Biochemist: The target is a flavodoxin-like domain-containing protein from Nocardioides, possibly just one domain of it, and the binder is a nanobody, numbered sequentially along its chain.

Target sequence: MSRAAPSALVVYESLFDNTAQVARAIVRGLHRAGFEAHSVPVTSIASTGPVDVDLLLLGAPTHAFSLSRPSSRADAVRHGAAPERAGTGAREWIRTIGPERFGTSRVAVFDTRAARVHRLPIAAGVTAARLLRRRGFHLLRNPVAFLVEGTRGPLVEGEEDRAERWGRMIGAACLDELDHAA

Starting binder: QVQLVESGGGLVQAGGSLRLSCAVSGRISSNRPTGWFRQAPGKEREFVATIVASIRLTLYADSVKGRFTISRDTAKNMVFLQMNSLKIEDTALYYCAVAREGSNVSIDTPEDYGYWGQGTQVTVSS

In silico complex, binder last:
């Protein structure tokens, strides 16, 4: 009998729902690649013991070309973001994972950023990838960006479809690495 | 067909504890998100806690982290919510729910849950 389906968790930070929409599309792509996959906001995760998935994806919105900080999340709340989504962010969460929490997972990152500045080389995903590498994680691919109209959205037309296709591709990449490691 | 029956609600003083139970009929794989939502009068149903047993993942609303603990007994097909340090604002009708079969893209969203119990009332008094 075949083994259990490979598992993935998409952890996201989202203040205006755009990154959450991307995460949901990525999960659809992962399902098409054969994964048991779920998306969860970073603020909801409370597991402190061993958590085990084959693929961990981390998504975050870009704040001033980087990951959010408490002050930038507080500013977002003043401009309409839900307070319950502002208590922690991807930067803080990365500090909580390591050998006992997702320690054997392959990882990939994505970010959301405004369409007007998409050509600049610096983003939340680049920062997240650097932090994850410093903690010893293996990144499957370079970070990917998804584009948002203005600050609050919506996603640029076509980006939800592109996110689904990326989810399928990153899932396939993970499976290829799992096969070679066996 | 999945049916859910909650129990364990009641009246408790602030600072007290309750343990909610949810009996789940029918077969549910360990990868199906299963959890608790609550609804206070005049408010929308809100996420409380969810467990994905296959990967040992537990999730909590920020308002209950550190006070509530979700657990699942897969052999008995039961889900539990241990509620400690209860506050007046925890007063609500508590629902057990199981996510829709197949893909579930967000596990803290009520719309992604297809099976619901009738609810059990929790009332916290000062």
């Amino acid at each position: 009998m075949s083994r259990a389906a490979p598992s993935a968790l998409v952890v996201y930070e989202s203040l205006f729902d755009n990154t959450a929409q991307v995460a949901r599309a990525i999960v659809r792509g992962l399902h098409r690649a054969g994964f048991e996959a779920h998306s969860v906001p970073v603020t909801s995760i409370a597991s402190t013991g061993p958590v085990d998935v084959d693929l961990l994806l981390l998504g975050a919105p870009t704040h001033a070309f980087s990951l959010s900080r408490p002050s930038s999340r507080a500013d977002a709340v003043r401009h309409g973001a839900a307070p319950e989504r502002a208590g922690t962010g991807a930067r803080e969460w990365i500090r909580t994972i390591g050998p006992e929490r997702f320690g054997t997972s392959r990882v990939a990152v994505f970010d959301t950023r405004a369409a007007r500045v998409h050509r600049l080389p610096i983003a939340a995903g680049v920062t997240a990838a650097r932090l994850l590498r410093r903690r010893g994680f293996h990144l499957l691919r370079n970070p990917v960006a998804f584009l948002v109209e203005g600050t609050r959205g919506p996603l640029v037309e076509g980006e939800e479809d592109r996110a689904e296709r990326w989810g399928r591709m990153i899932g396939a990449a993970c499976l290829d690495e799992l096969d070679h490691a066996a | 067909q999945v049916q859910l029956v909650e129990s364990g609600g009641g009246l408790v003083q602030a600072g007290g504890s309750l343990r909610l139970s949810c009996a789940v009929s029918g077969r549910i794989s360990s990868n199906r998100p299963t959890g608790w939502f609550r609804q206070a009068p005049g408010k929308e149903r809100e996420f409380v806690a969810t467990i994905v047993a296959s990967i040992r993942l537990t999730l909590y609303a920020d308002s209950v982290k550190g006070r509530f603990t979700i657990s699942r007994d897969t052999a008995k097909n039961m889900v539990f919510l241990q509620m400690n340090s209860l506050k007046i604002e925890d007063t609500a009708l508590y629902y057990c729910a199981v996510a829709r079969e197949g893909s579930n893209v967000s596990i803290d969203t009520p719309e992604d849950y297809g099976y619901w119990g009738q609810g059990t009332q929790v009332t916290v008094s000062s």

What is the site like?

Structural biologist: It spans target strands carrying L9 and E36 to P41, neighbouring helices, and a loop from I45 to V53. All structures and binding effects here, however believable, are computed rather than measured.

Biochemist: Each step mutates the baseline, the best binder so far. First come I to E at position 55 in CDR2 and I to F at position 107 in CDR3. I55 rests on target V53, and I107 on target H38 and V40. Does affinity improve?

Structural biologist: No, predicted affinity is far poorer, with no reliable binding pose. A charge beside valine or an oversized ring could be responsible.

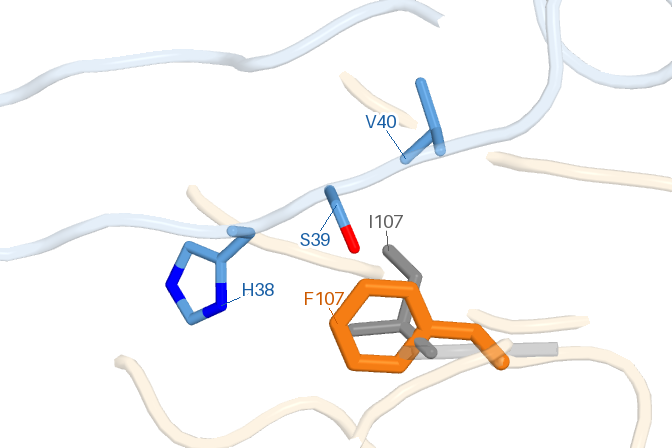
I to F at position 107 near target H38, S39 and V40, with the old side chain gray, the new orange and the target blue. Throughout, dashed lines are the polar contacts of just the one model drawn; the text follows the consensus of the predictions, so the two can differ.

Biochemist: Next are I to V at position 55, against target V53, and V to I at position 105 in CDR3. V105 touches target R24 and V27, and its backbone hydrogen-bonds to target S39. Does the binder stick better?

Structural biologist: No, modelled binding is much worse. No convincing complex emerges, so the contacts cannot explain why such conservative mutations cost so much.

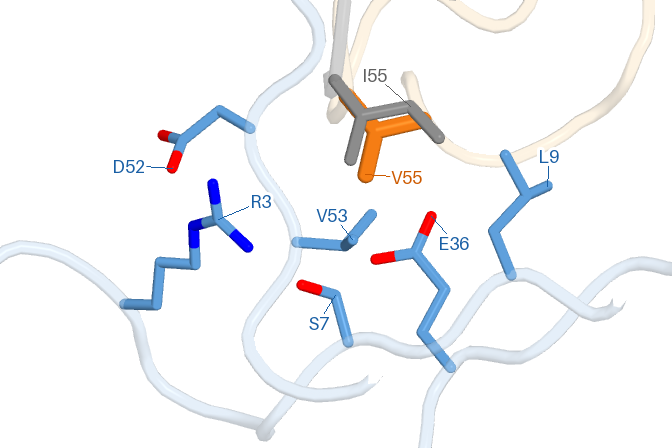
I to V at position 55 near target L9, E36, D52 and V53.

Biochemist: Take L to Y at position 59 in CDR2 and S to G at position 106 in CDR3. L59 nestles against target V40, S44 and I45, while S106 grazes target R24 and S39. Is complex formation favoured?

Structural biologist: Strongly disfavoured, by prediction, and the placement is uncertain. Tyrosine may crowd the patch, or glycine may loosen the loop.

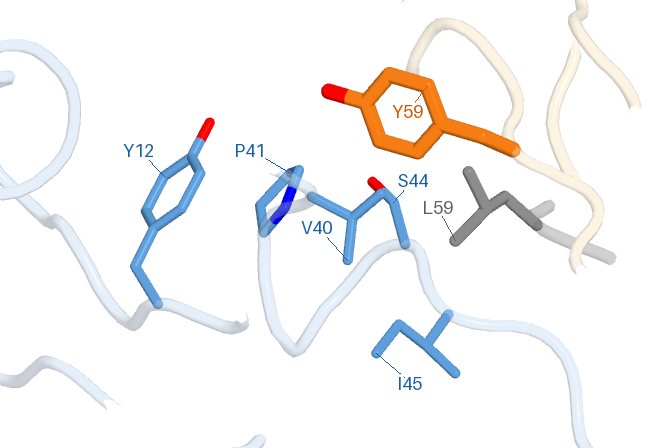
L to Y at position 59 near target V40, P41, S44 and I45.

Biochemist: What does N to W at position 104 do to affinity? This CDR3 asparagine only brushes target V27, H31, A37 and H38.

Structural biologist: It lowers predicted affinity. Tryptophan leans on target H31, but binder K65 loses its hydrogen bond to the backbone of target I45. The bulk may shift the binder.

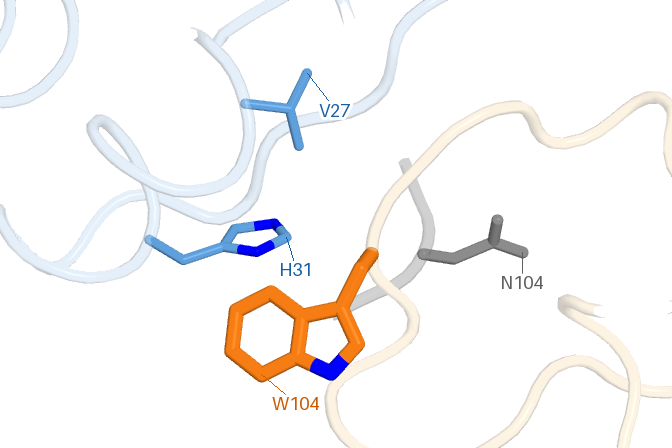
N to W at position 104 near target V27 and H31.

Biochemist: Do S to R at position 54 and L to H at position 59 increase binding? S54, in CDR2, has no steady partner, and L59 covers target V40, S44 and I45.

Structural biologist: No, computed binding falls sharply, without a trustworthy pose. Polar histidine may suit that greasy patch poorly, though arginine could also contribute.

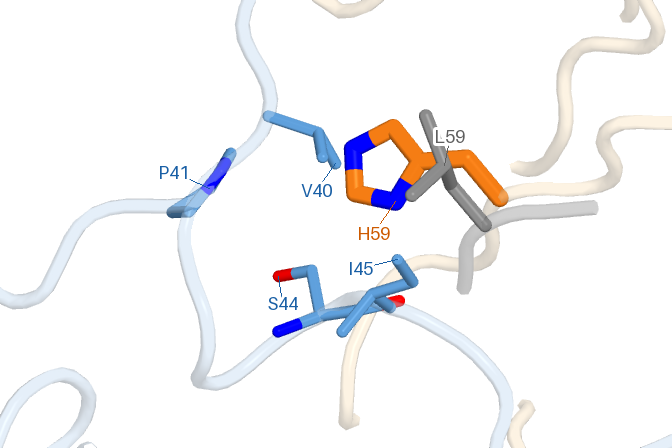
L to H at position 59 near target V40, P41, S44 and I45.

Biochemist: Would T to S at position 58 with L to F at position 59 help or hurt? T58 hydrogen-bonds to target A46 and S47, beside L59 on its V40, S44 and I45 patch.

Structural biologist: They are predicted to hurt badly, leaving no dependable pose. Losing threonine's branch while adding a ring might unsettle this stretch of CDR2.

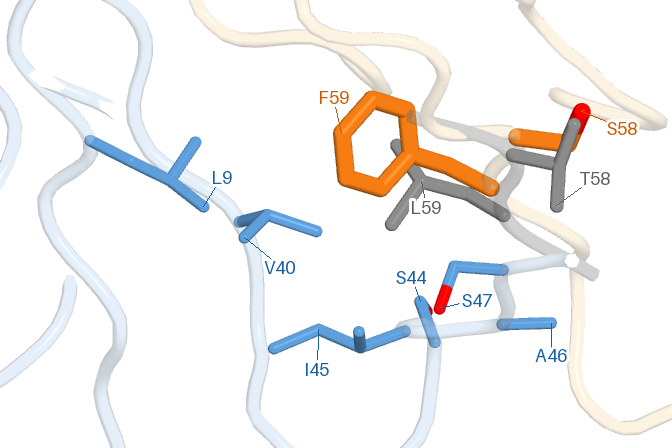
T to S at position 58 and L to F at position 59 near target V40, S44, I45, A46 and S47.

Biochemist: Now L to N at position 57 and S to L at position 106. L57, in CDR2, meets target L9, and S106 skims target R24 and S39. Is affinity better?

Structural biologist: No, expected affinity is far poorer, and the binder finds no clear position. Asparagine is probably a poor partner for leucine, but its effect is not isolated.

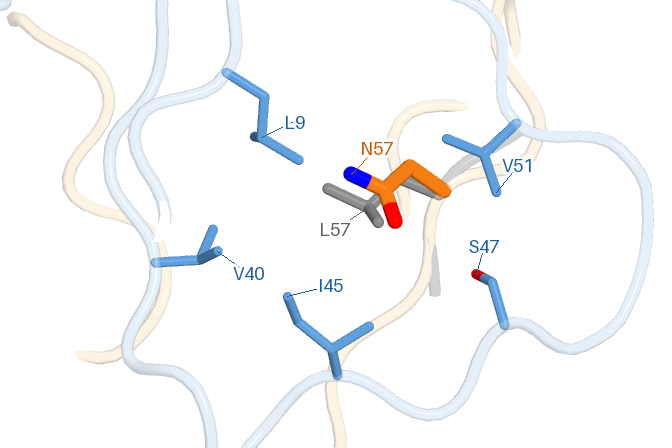
L to N at position 57, laid onto the baseline's pose, near target L9, I45 and V51.

Biochemist: Does N to D at position 104 make the binder stick better? The asparagine lies loosely by target V27, H31, A37 and H38.

Structural biologist: Yes, it improves predicted binding and joins the baseline. D104 forms a salt bridge with target R28. Binder V52 gains contact with target H38, and binder S103 with target R28 and H31, although binder R56 and T58 lose their hydrogen bonds to target S47. Complementary charge probably does what tryptophan's bulk cannot.

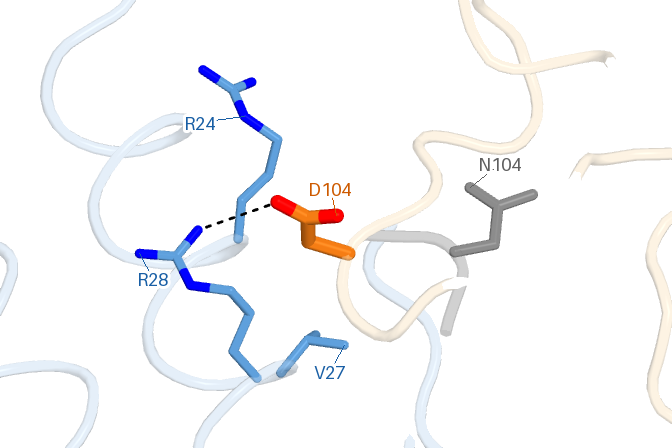
N to D at position 104 near target R24, V27 and R28.

Biochemist: Consider N to T at position 31 in CDR1 and G to N at position 102 in CDR3. N31 touches target E36, and G102 hardly reaches target H31. Is the complex favoured?

Structural biologist: Favoured, in the model, so both carry forward. T31 keeps the E36 contact and its backbone hydrogen-bonds to target H38, while N102 stays peripheral. Binder S103 lets go of target R28 and H31, but binder I107 pairs backbones with target S39, and binder D108 hydrogen-bonds to target S44. The loops may settle better, though neither mutation can claim the credit.

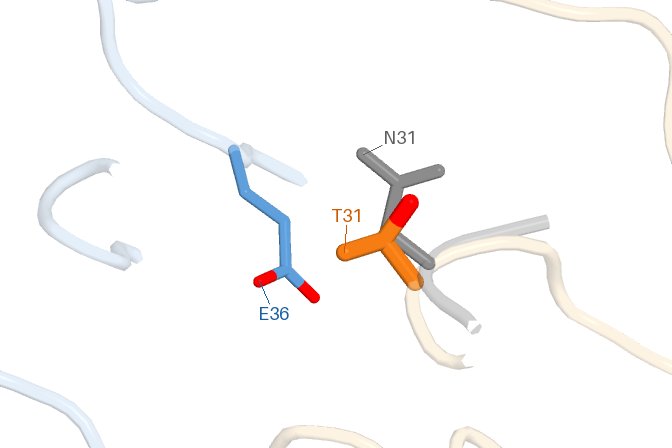
N to T at position 31 beside target E36.

Biochemist: What do P to Q at position 33 and L to Y at position 59 do to affinity? P33, in CDR1, sits against target H38, and L59 against target V40, S44 and I45.

Structural biologist: They greatly lower predicted affinity. Q33 scarcely reaches H38, Y59 retains only S44, and binder Y60 loses its backbone bond to S44. Both replacements seem to fit less snugly.

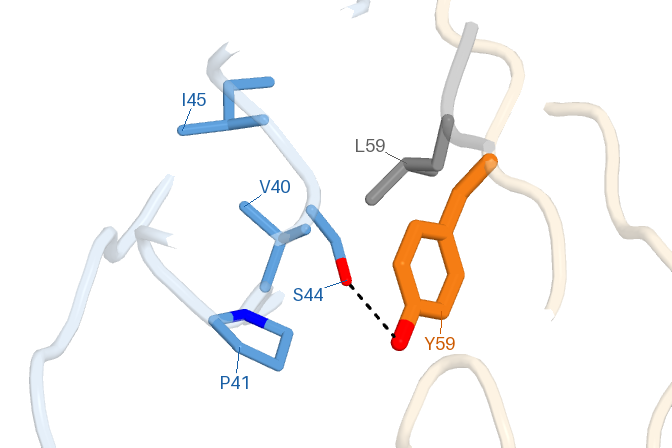
L to Y at position 59 near target V40, P41, S44 and I45.

Biochemist: Does V to S at position 52 increase binding? This CDR2 valine now contacts target H38.

Structural biologist: No, modelled binding drops steeply, with no credible pose. This is a lone mutation, so valine itself seems important, perhaps covering the histidine ring or supporting CDR2's shape.

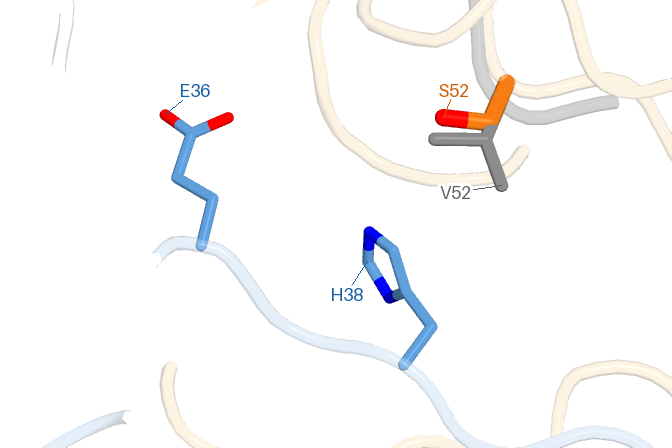
V to S at position 52 near target E36 and H38.

Biochemist: Would S to D at position 106 help or hurt? S106 now hydrogen-bonds to target Y12 and the backbone of target S39.

Structural biologist: Neither, really, by prediction, so the baseline stands. Aspartate exchanges those bonds for a salt bridge with target R24, while binder I107 loses its H38 contact and S39 backbone pairing. Gains and losses apparently cancel.

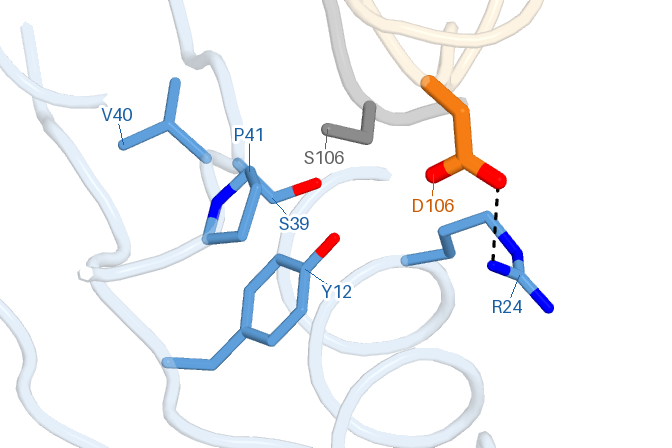
S to D at position 106 near target Y12, R24 and S39.

Biochemist: Take S to P at position 106 and I to L at position 107. S106 bonds to target Y12 and S39, and I107 lies on target H38 and V40, pairing backbones with S39. Is affinity better?

Structural biologist: No, computed affinity is far poorer, and the pose is unresolved. Proline removes the hydroxyl and constrains the backbone, which could disturb that pairing, but leucine's shape may matter too.

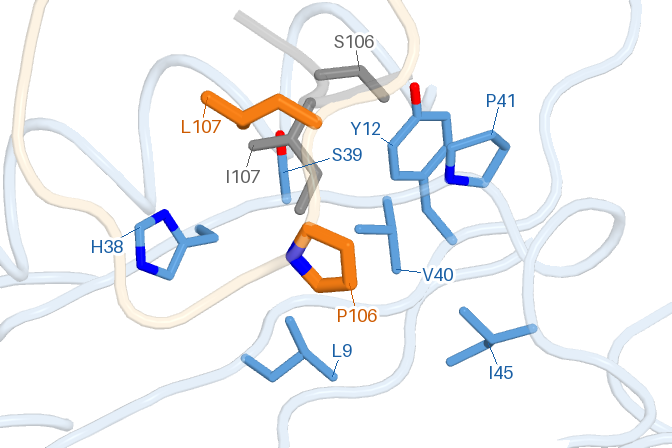
S to P at position 106 and I to L at position 107, laid onto the baseline's pose, near target Y12, H38, S39 and V40.

Biochemist: Next are V to G at position 105 and D to V at position 108, both in CDR3. V105 now only grazes target R24 and S39, while D108 touches target P41 and hydrogen-bonds to target S44. Does the binder stick better?

Structural biologist: Yes, predicted binding improves, and both enter the baseline. G105 remains marginal, and V108 keeps the P41 contact without the S44 bond. Binder K65 gains contacts with target S44 and I45, while binder T31 loses its H38 bond. Valine may suit proline's nonpolar ring, or glycine may relax the loop.

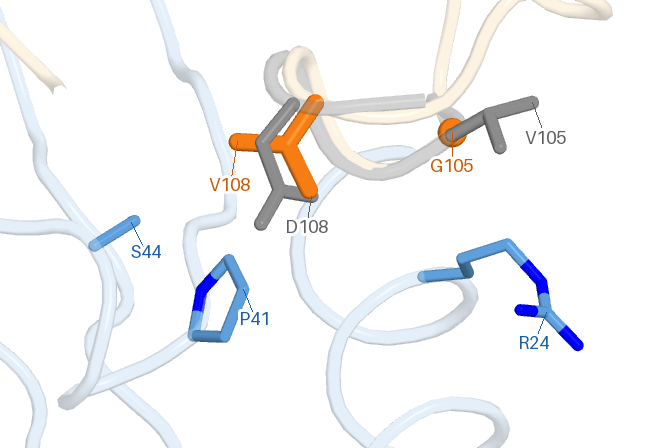
V to G at position 105 and D to V at position 108 near target R24, P41 and S44.

Biochemist: Is the complex favoured by L to W at position 57 with S to T at position 106? L57 touches target L9 and V51, and S106 bonds to target Y12.

Structural biologist: Heavily disfavoured, in the prediction. W57 additionally reaches target I45 and F102, and T106 bonds to target S39 instead of Y12. However, binder R56, T58 and L59 lose contacts with target P50, A46 and S44 respectively. The large ring may wedge CDR2 away.

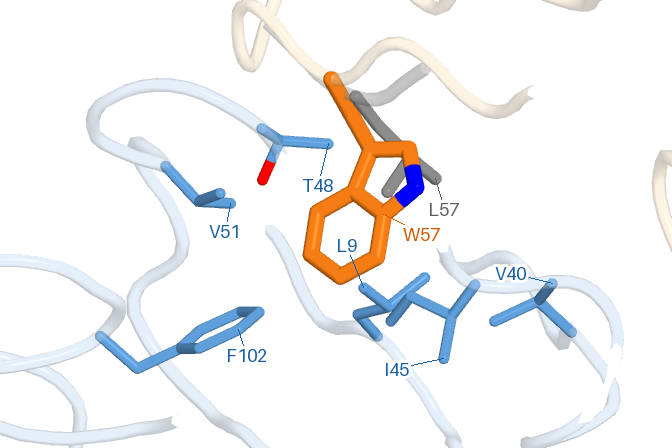
L to W at position 57 near target L9, I45, V51 and F102.

Biochemist: What do I to M at position 55 and L to F at position 59 do to affinity? I55 touches target D52 and V53, pairing backbones with D52, and L59 covers target V40, S44 and I45.

Structural biologist: They lower expected affinity. F59 keeps leucine's partners, but M55 trades D52 for target E36 and H38, and binder R56 loses target P50 and its salt bridge with D52. A weakened hold on the target loop is the likely cost.

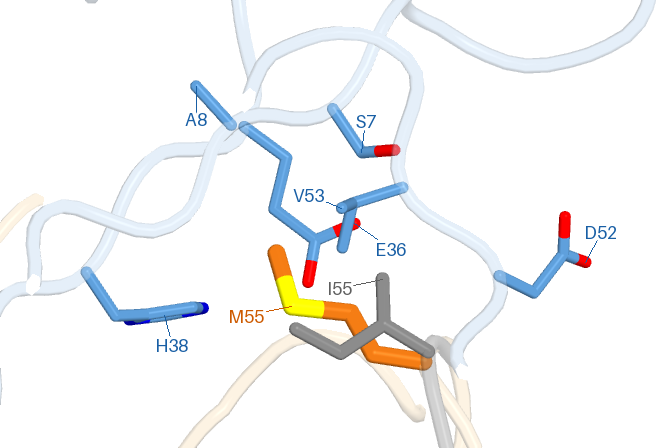
I to M at position 55 near target E36, H38, D52 and V53.

Biochemist: Do L to G at position 57 and S to P at position 103 increase binding? L57 rests on target L9 and V51, while S103, in CDR3, brushes target V27 and H31.

Structural biologist: No, modelled binding is worse. P103 gains contacts with target R28 and H31, but G57 barely reaches target P50 and V51, and binder I55 shifts toward L9. Removing leucine probably leaves a hydrophobic gap.

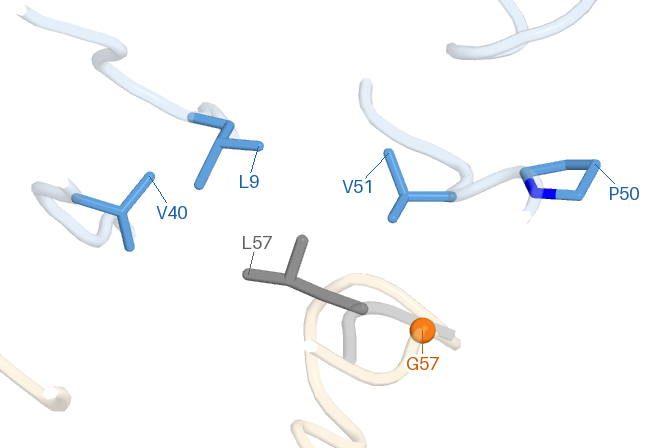
L to G at position 57 near target L9, P50 and V51.

Biochemist: Which design is best overall?

Structural biologist: The one carrying T31, N102, D104, G105 and V108. It has a confidently modelled interface and is predicted to bind far better than the start.

Final binder: QVQLVESGGGLVQAGGSLRLSCAVSGRISSTRPTGWFRQAPGKEREFVATIVASIRLTLYADSVKGRFTISRDTAKNMVFLQMNSLKIEDTALYYCAVARENSDGSIVTPEDYGYWGQGTQVTVSS

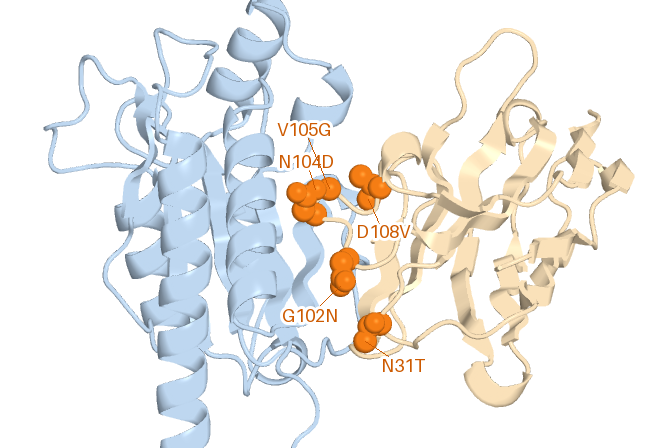
The final complex, with the target pale blue, the binder pale orange and side chains that differ from the start as orange spheres.

Biochemist: So what does this target want from a binder?

Structural biologist: The predictions favour aliphatic side chains of moderate size: binder V52 on target H38, I55 on V53, L57 on L9 and V51, L59 on V40 and I45, and I107 on H38 and V40. Binder P33 also meets H38. Backbone pairing holds binder I55, T58, Y60 and I107 to target D52, A46, S44 and S39 respectively.

Around that core, they favour aspartate at binder position 104 facing target R28, retain binder R56 opposite target D52, and accept serine or aspartate at position 106. T31 with N102, and G105 with V108, are supported only as pairs.

They argue against serine at binder position 52 and tryptophan at 104. Rings at 59 and replacements at 55, 57 or 107 also look risky, though that evidence comes entirely from paired mutations. Extra contacts are not expected to pay when they displace the ones holding CDR2 in place.